The target is a DUF4031 domain-containing protein, with this sequence: MENLTYITDKKRHLICEPYSLENLHRMAVELNINACWFHGGKYPHYDIPKRRIADIEERCKIVRPRELLQIIKDNQ

Here is the starting antibody Fv, with each chain numbered sequentially (H: marks heavy-chain residues, L: light-chain residues, and target residues have no prefix): VH: EVQLVESGPALVKPTQTLTLTCSFSGFSLSDDEVADSWIRQPPGKALEWLALINTIDGDSYITYSSSLKTRLTISKDTSKSQVVLTMTNMDPVDTATYYCARANLYDDSRSVEFGLWGRGTLVTVSS VL: QPVLTQPPSASGTPGQRVTISCSGSSSLLKYVGVSWYQQVPGTAPKLLIYGNNKRPSGVPDRFSGSKSATSASLAISGLQSEDEADYYCAAYNLSLNPYYVFGGGTKLTVL

A model of the two together, with the target as the first chain:
């Protein structure tokens, strides 16, 4: 089991590296984020609940929004 | 205390479009970080989930039952505290009690749980 | 499509312990919690258990739940006549197009 790096763009989008659907859901369990915050479709990711921004962002690498999207695209 | 009430027609003819409204009332009328859903139950049969809409800062994220997706539209008007379901091309097999329900998304569980339910409204589809 | 499978019926006598099973797949249940609903005939469903094993305020502690990788279980101890109802398990499926799944329901009869 590999360690995950959590990644956000400070626009409440949340992903991880290594990027995969499995790892996204594992991340959400580790961060205790409700399943309803998962957004599938073309660019799968989680949103950060508004009340959790401060505590979750402390645990994340911060990237620009375009970089977050590129990580998703590169691993699809 | 938040209350949910379904309203809409009790009788619909085949091929017509059904519109159901779920009205929210009570002390907490402002609704962020919740998921609102429609569920139906044909007489004597199991619960069937239809659609879900969650709302985060005015953005809406919607999912539908895959088998009914082309017939369903869910929308939410927070200024009126209402969630609306539209279902096109109604058929007698769509006769059911229709419920609206709400889940709080700030619960620290990994489940999506509907803690608030309306009383339900029976919709009969008949020629 | 993933399903949650429940026995169609269960029964017990007052004071006994009854369990109701809910079988799914690992792909459905691995990363999500299971909820249970009680439905007394003629009424709306009521949330009974969430997050596999947590009770909302007002639900007696004789109701309990558990989950494994492929199944969930509702247990009712000290069975009472008022527990006669339909019971549904449910879970949110985390596919690319997520959806909510109810089990087929279990009719519990108190003899």
């Amino acid at each position: 089991m590999e360690n995950l790096t959590y990644i956000t763009d400070k626009k409440r989008h949340l992903i991880c590296e290594p990027y995969s659907l499995e790892n996204l859901h594992r991340m959400a369990v580790e961060l205790n984020i409700n399943a309803c915050w998962f957004h599938g479709g073309k660019y799968p990711h989680y949103d950060i609940p508004k009340r959790r921004i401060a505590d979750i962002e402390e645990r994340c690498k911060i990237v620009r929004p375009r970089e977050l999207l590129q990580i998703i695209k590169d691993n699809q | 205390e938040v209350q949910l009430v379904e309203s809409g027609p009790a009788l619909v003819k085949p091929t017509q479009t059904l519109t159901l409204t779920c009205s929210f009332s009570g002390f907490s009328l402002s609704d962020d970080e919740v998921a609102d859903s429609w569920i139906r139950q044909p007489p004597g049969k199991a619960l069937e989930w239809l659609a879900l809409i969650n709302t985060i800062d005015g953005d809406s994220y919607i999912t539908y039952s895959s088998s009914l997706k082309t017939r369903l539209t869910i929308s939410k008007d927070t200024s009126k505290s209402q969630v609306v379901l539209t279902m096109t091309n109604m058929d007698p097999v769509d006769t059911a009690t229709y419920y609206c329900a709400r889940a709080n998304l700030y619960d620290d569980s990994r489940s999506v749980e509907f803690g608030l339910w309306g009383r339900g409204t029976l919709v009969t589809v008949s020629s | 499509q993933p399903v949650l499978t429940q026995p169609p019926s269960a029964s017990g006598t007052p004071g006994q312990r009854v369990t109701i099973s809910c079988s799914g797949s690992s792909s459905l249940l691995k990363y999500v919690g299971v909820s249970w609903y009680q439905q007394v005939p003629g009424t709306a469903p009521k949330l009974l258990i969430y997050g596999n094993n947590k009770r909302p305020s007002g639900v007696p502690d004789r109701f309990s739940g558990s989950k494994s990788a492929t199944s969930a279980s509702l247990a009712i101890s000290g069975l009472q006549s008022e527990d006669e109802a339909d019971y549904y398990c449910a879970a949110y499926n985390l596919s690319l197009n997520p959806y909510y799944v109810f089990g087929g329901g279990t009719k519990l009869t108190v003899l």

All structures and binding effects were computed rather than measured, and could be mistaken.

## Mutant 1

The first replacement was H:Asp32 to Tyr, in CDR-H1, where the aspartate formed a salt bridge with the target's Lys50. The predicted complex was about as tight as before, so the starting design remained the template, meaning the best design so far. Tyrosine rested against Lys50, perhaps making up in packing what it lost in charge attraction.

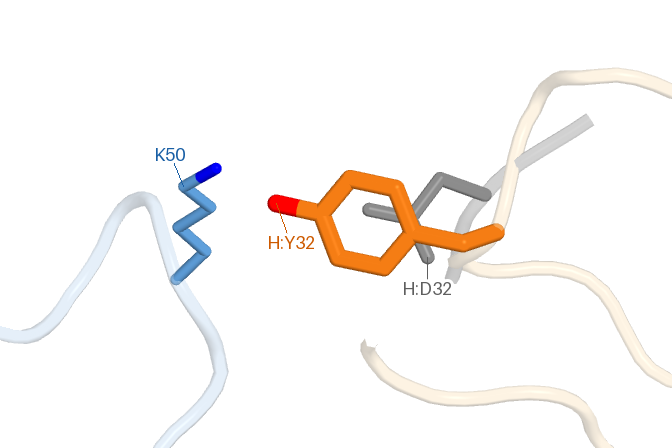
H:Asp32 to Tyr beside Lys50, with the old side chain gray, the new one orange and the target blue. The close-ups each come from a single predicted structure, whose polar contacts are dashed; only those that persist from model to model count as bonds in the text.

## Mutant 2

Next came H:Leu105 to Pro and H:Arg110 to Thr, both in CDR-H3. The leucine lay against Cys36 and Trp37, while the arginine touched Ala28, Val29 and Ala35 and hydrogen-bonded to the Ile33 backbone.

The pair was predicted to stabilize the complex, and this became the template. Proline kept the leucine's packing partners and added Asn34, threonine made a backbone hydrogen bond with Ala35, and H:Asp107 gained a salt bridge to Arg51. A stiffer, less bulky loop may have fitted better, though neither replacement can take the credit alone.

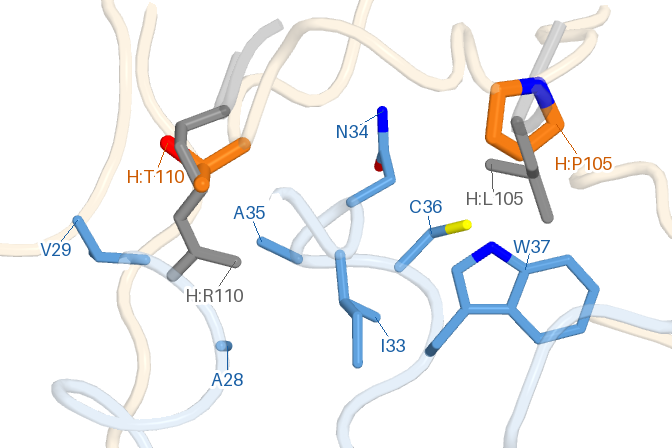
H:Leu105 to Pro and H:Arg110 to Thr, with Ala28, Val29 and Ile33 through Trp37.

## Mutant 3

In the light chain, L:Tyr31 to Glu was paired with L:Ser95 to Arg. The CDR-L1 tyrosine covered Glu22, His25, Arg26 and Val29 and hydrogen-bonded to Glu22; the CDR-L3 serine only grazed Phe38.

With both in place, predicted binding fell sharply. Glutamate found no lasting partner, arginine merely brushed Phe38, and L:Lys30 lost its salt bridge to Glu22. Stripping a ring from this target helix and putting an acid near Glu22 was the likeliest cause.

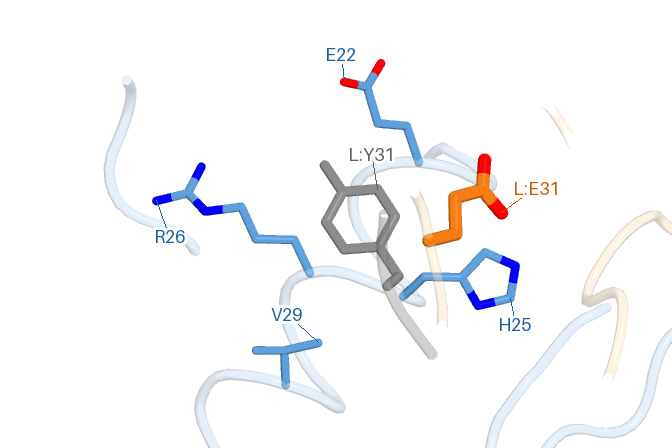
L:Tyr31 to Glu, facing Glu22, His25, Arg26 and Val29.

## Mutant 4

H:Ala103 to Leu changed a CDR-H3 residue that had no persistent contact with the target. Relative to the template, it gave a better predicted binder and was carried forward. Leucine reached Cys36, suggesting that the longer hydrophobic side chain filled space that alanine had left empty.

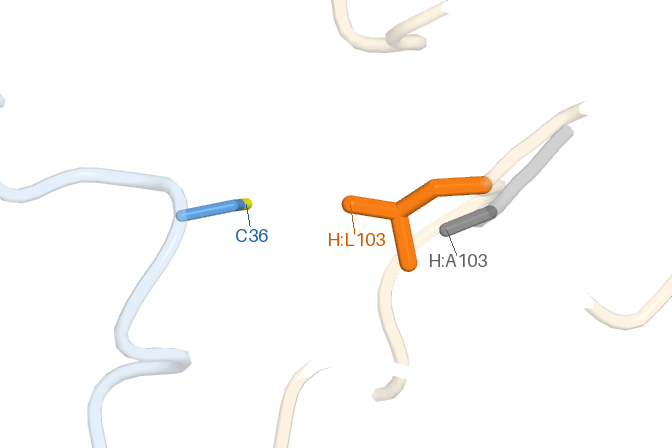
H:Ala103 to Leu, next to Cys36.

## Mutant 5

H:Thr110 to Met replaced the residue that touched Val29 and bonded to the Ala35 backbone. The resulting complex was predicted to be looser than the template's. Methionine spread across His25, Ala28, Val29, Ala35 and Tyr46, while the backbone bond passed to H:Ser111. These contacts did not explain the loss, although a long side chain may have crowded the loop.

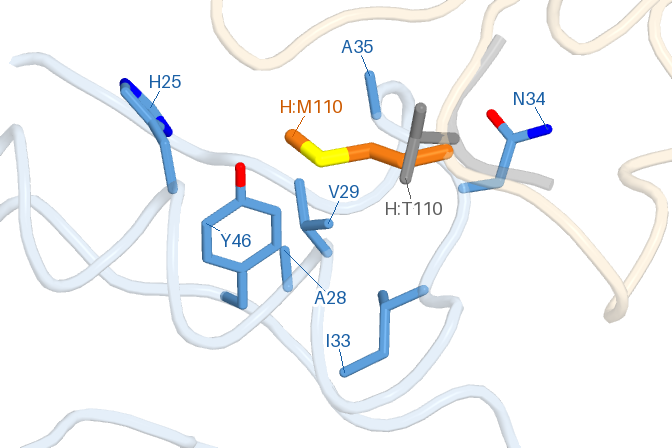
H:Thr110 to Met, among His25, Ala28, Val29, Ala35 and Tyr46.

## Mutant 6

H:Tyr106 to Ser removed a CDR-H3 ring that only skimmed Asn34. The computed stability of the complex was essentially unchanged, and the template stayed. Serine hydrogen-bonded to Asn34, but such a bond may earn little when both partners could bond to water instead.

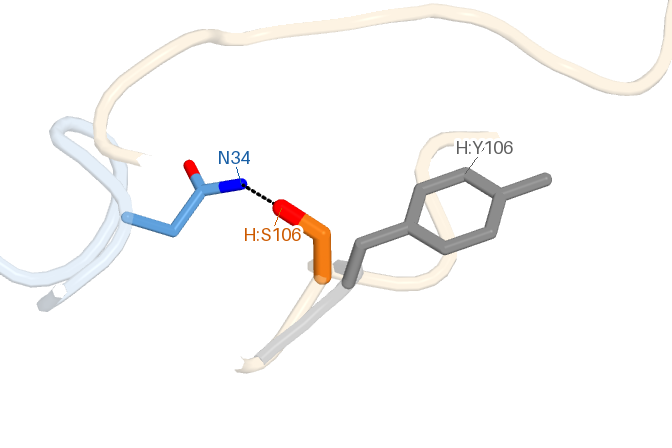
H:Tyr106 to Ser, near Asn34.

## Mutant 7

This mutant combined H:Thr55 to Ser, H:Leu103 to Ser, H:Asp107 to Leu and H:Asp108 to Lys. H:Thr55, in CDR-H2, had no regular partner. The leucine touched Cys36, H:Asp107 paired with Arg51 and leaned on Arg52, and H:Asp108 brushed Asn32.

With these in place, modelled binding fell. The antibody shifted on the target, and none of the new residues held a contact. Losing the Cys36 packing plausibly contributed, since adding it had helped, but the effects could not be separated.

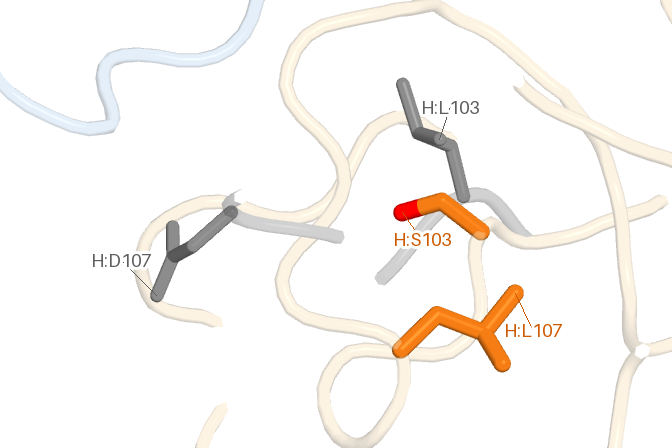
H:Asp107 to Leu and H:Leu103 to Ser, with the old binder laid onto the new pose and no target residue near enough to draw.

## Mutant 8

H:Glu33 to Asp shortened a CDR-H1 acid that formed a salt bridge with Arg12, lay against Trp37 and Lys50, and bonded to the Lys50 backbone. The predicted binder was equivalent to the template, which was retained. Aspartate preserved all these interactions, so the extra length seemed unnecessary.

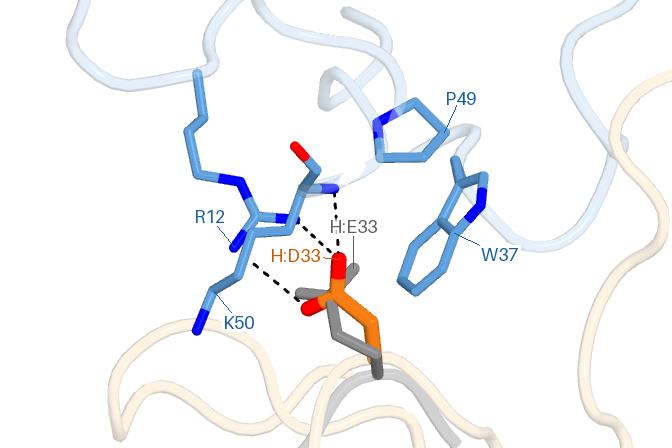
H:Glu33 to Asp, with Arg12, Trp37, Pro49 and Lys50.

## Mutant 9

Then came H:Glu33 to Ser with H:Asp107 to Arg. The first acid engaged Arg12, Trp37 and Lys50, and the second Arg51 and Arg52. The modelled complex was far looser than the template's. Serine kept only Trp37, and the new arginine, despite a backbone bond to Asn32, sat against the positive Arg51. Removing both acids while adding positive charge probably suited this basic surface poorly.

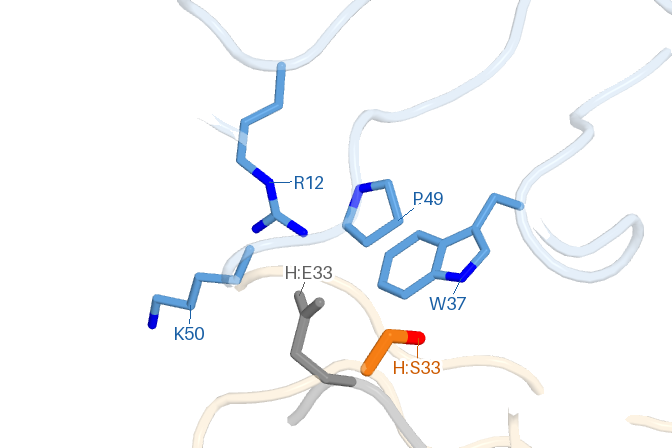
H:Glu33 to Ser, with Arg12, Trp37, Pro49 and Lys50.

## Mutant 10

H:Glu33 to Met, on its own, removed the charge that paired with Arg12 and the bond to the Lys50 backbone. It left the complex about as stable in the prediction, and was not adopted. Methionine settled against Cys36 and Trp37, while H:Asp32 took over both polar interactions. The neighboring acid apparently covered for the missing one.

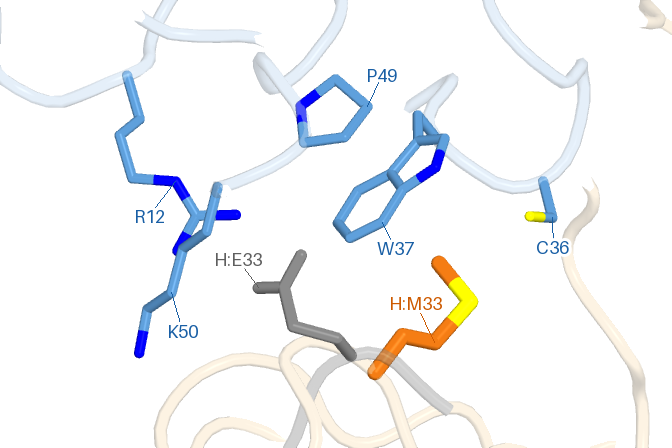
H:Glu33 to Met, with Arg12, Cys36, Trp37 and Lys50.

## Mutant 11

H:Tyr61 to Ser came with H:Ser109 to Thr. The CDR-H2 tyrosine rested on His39, and the CDR-H3 serine shared a backbone hydrogen bond with Asn34. With both replacements, predicted binding stayed level and the template stood. Both contacts faded, and H:Thr110 lost its bond to Ala35, so these interactions may have mattered little here.

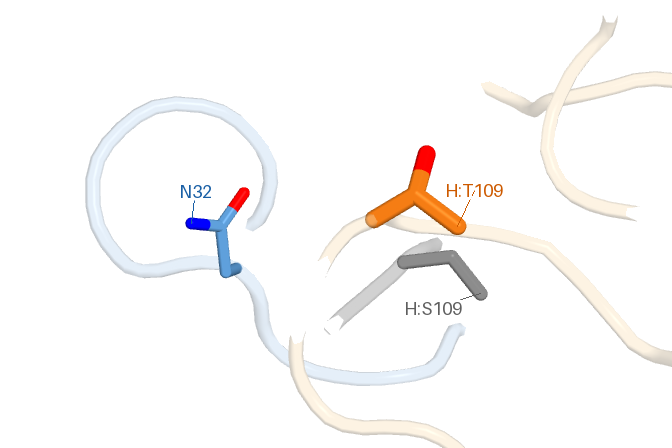
H:Ser109 to Thr, near Asn32.

## Mutant 12

H:Tyr61 to Arg exchanged the ring on His39 for a long, charged side chain. Relative to the template, it gave an equivalent predicted binder and was not kept. Arginine still touched His39, hydrogen-bonded to it and formed a salt bridge with Asp47. The cost of ordering and desolvating it may have cancelled those gains.

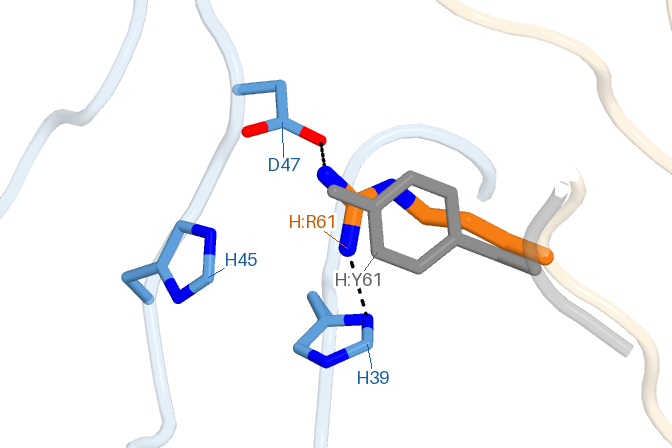
H:Tyr61 to Arg, with His39, His45 and Asp47.

## Mutant 13

H:Tyr61 to His put a smaller ring at the same His39 contact. The computed complex was much like the template's, so nothing was carried forward. Histidine also lay against His39, supporting the idea that this position tolerated varied chemistry.

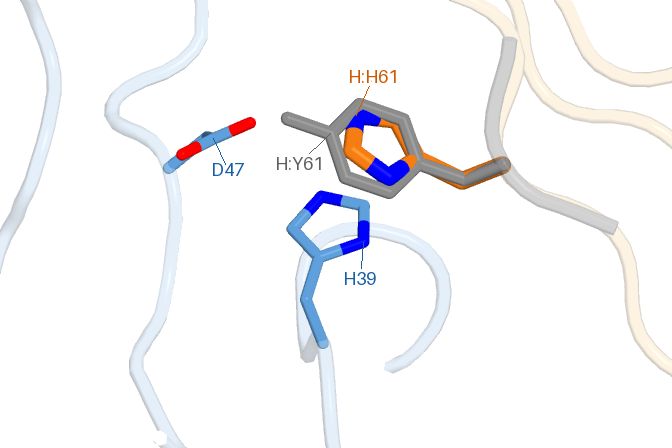
H:Tyr61 to His, with His39 and Asp47.

## Mutant 14

L:Tyr31 to Phe removed the hydroxyl that bonded to Glu22 from the ring covering the target helix. The replacement left predicted stability about the same, and the template stayed. Phenylalanine still covered Glu22, His25, Arg26 and Val29. Set beside the glutamate mutant, this suggested that the ring mattered more than its hydrogen bond.

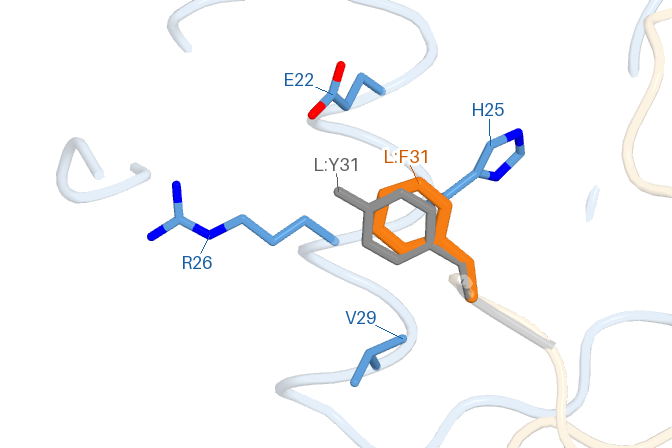
L:Tyr31 to Phe, facing Glu22, His25, Arg26 and Val29.

## Mutant 15

H:Glu33 to Asp returned, now with L:Lys30 to Gly. The glutamate contacted Arg12, Trp37 and Lys50, and the CDR-L1 lysine formed a salt bridge with Glu22.

With the pair in place, predicted binding fell. Aspartate kept Arg12 and Lys50, but glycine held no contact, and L:Tyr31 lost its Glu22 hydrogen bond and Arg26 packing. Because the aspartate alone had been neutral, losing the lysine was the probable cause.

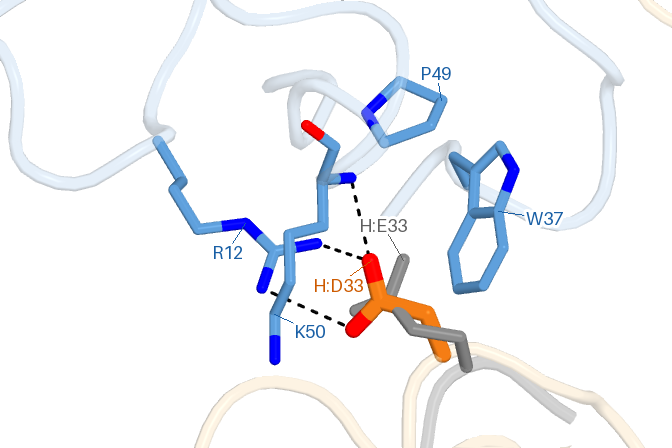
H:Glu33 to Asp in the double mutant, with Arg12, Trp37, Pro49 and Lys50.

## Mutant 16

Here H:Asn54 to Arg, in CDR-H2, joined H:Asp107 to Ser, H:Asp108 to Arg and H:Ser109 to Val. The asparagine bonded to the Cys36 backbone, H:Asp107 engaged Arg51 and Arg52, H:Asp108 grazed Asn32, and the serine shared a backbone bond with Asn34.

Together they made a better predicted binder, which became the template. H:Arg54 kept the Cys36 bond, packed against Cys36 and Trp37, hydrogen-bonded to His39 and paired with Asp47. H:Ser107 and H:Val109 made only glancing contacts, H:Arg108 touched Asn32 and Arg52, and H:Tyr106 gained Pro49 and the Lys50 backbone. These gains may have outweighed the lost salt bridges to Arg12 and Arg51 and the like charge beside Arg52, but no replacement was tested alone.

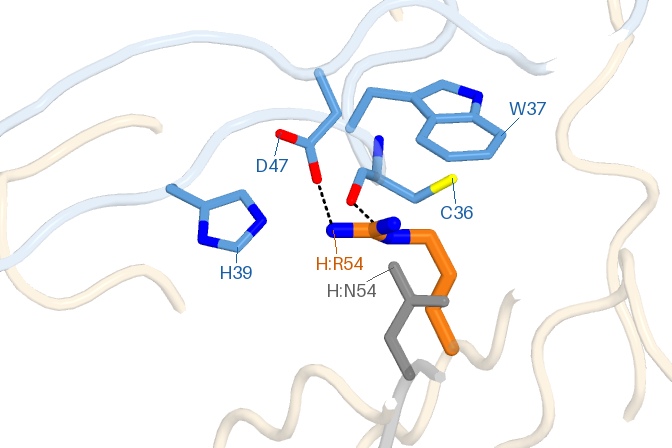
H:Asn54 to Arg, with Cys36, Trp37, His39 and Asp47.

## Mutant 17

The next set was H:Ile56 to Gly and H:Tyr61 to Ala in CDR-H2, with L:Tyr92 to Ile and L:Pro98 to Val in CDR-L3. H:Ile56 lay against Trp37 and Lys50, H:Tyr61 contacted His39 and Gly40, L:Tyr92 touched Ala35, and L:Pro98 touched Phe38.

The predicted complex was far looser than the template's. Glycine lost contact, whereas the other new residues kept their packing partners. H:Tyr106 also lost its bonds to the Lys50 and Arg51 backbones. Since H:Tyr61 had tolerated change earlier, the missing isoleucine was a reasonable suspect, though unproven.

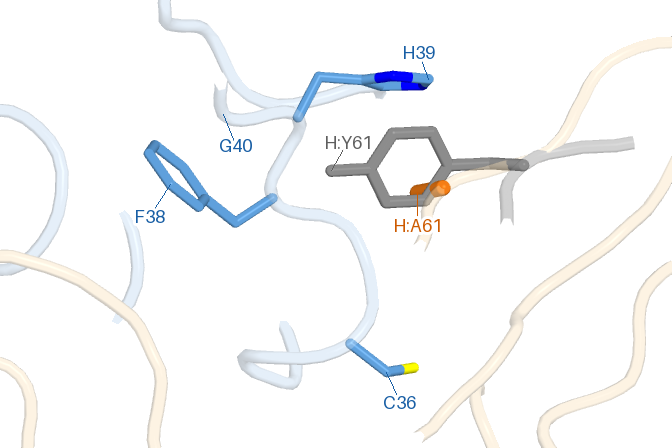
H:Tyr61 to Ala, with Cys36, Phe38, His39 and Gly40.

## Mutant 18

H:Arg54 to Ile was combined with L:Leu94 to Asn. The arginine linked Cys36, Trp37, His39 and Asp47, and the CDR-L3 leucine contacted His25 and Phe38.

The pair was predicted to destabilize the complex. Isoleucine kept only the Cys36 packing, while asparagine preserved the leucine's contacts and added a hydrogen bond to Tyr46. H:Thr110 lost its bonds to the target backbone. The missing arginine network probably contributed, although the asparagine could also have played a part.

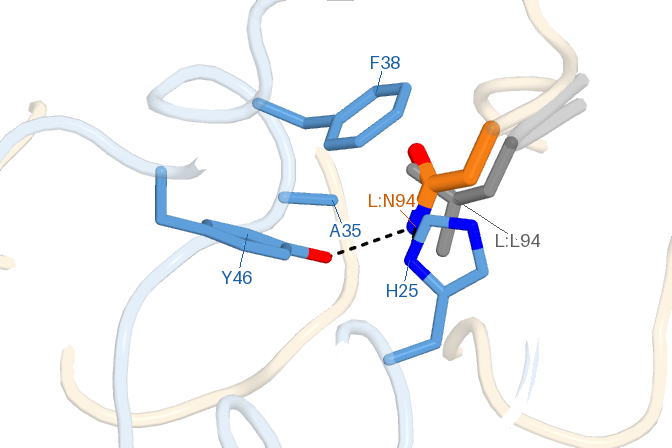
L:Leu94 to Asn, with His25, Ala35, Phe38 and Tyr46.

## What the predictions favored

The best design was mutant 16, predicted to bind far better than the start, with a confidently modelled interface. It carried H:Asn54 to Arg, H:Ala103 to Leu, H:Leu105 to Pro, H:Asp107 to Ser, H:Asp108 to Arg, H:Ser109 to Val and H:Arg110 to Thr.

Its sequence was: VH: EVQLVESGPALVKPTQTLTLTCSFSGFSLSDDEVADSWIRQPPGKALEWLALIRTIDGDSYITYSSSLKTRLTISKDTSKSQVVLTMTNMDPVDTATYYCARLNPYSRVTSVEFGLWGRGTLVTVSS VL: QPVLTQPPSASGTPGQRVTISCSGSSSLLKYVGVSWYQQVPGTAPKLLIYGNNKRPSGVPDRFSGSKSATSASLAISGLQSEDEADYYCAAYNLSLNPYYVFGGGTKLTVL

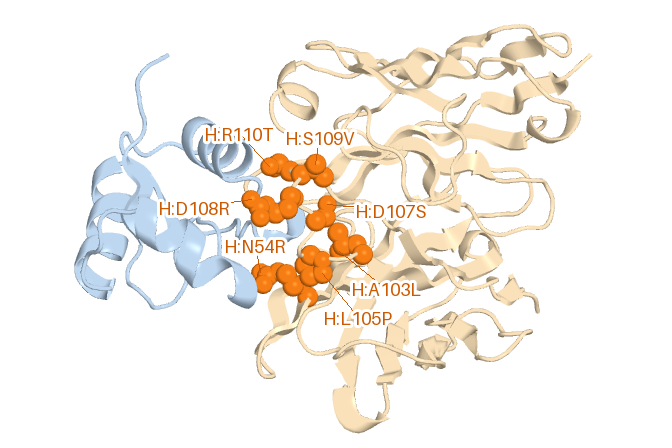
The whole final complex, with the target pale blue, the binder pale orange and the side chains that differ from the start as orange spheres.

So what did this target want? Around Cys36 and Trp37, the predictions favored hydrophobic cover, most clearly from H:Leu103 and probably from H:Ile56 and H:Pro105. They also favored H:Arg54 reaching His39 and Asp47, on the evidence of combined replacements, and compact H:Thr110 over a longer methionine. Along the helix from Glu22 to Val29, they favored the positive charge of L:Lys30 and an aromatic ring at L:31. H:61 accepted varied side chains, and extra contacts there brought no predicted gain.

The changes to avoid were those that stripped away this packing, broke the salt bridge to Glu22, or removed the acids at both H:33 and H:107 while placing a positive charge against Arg51.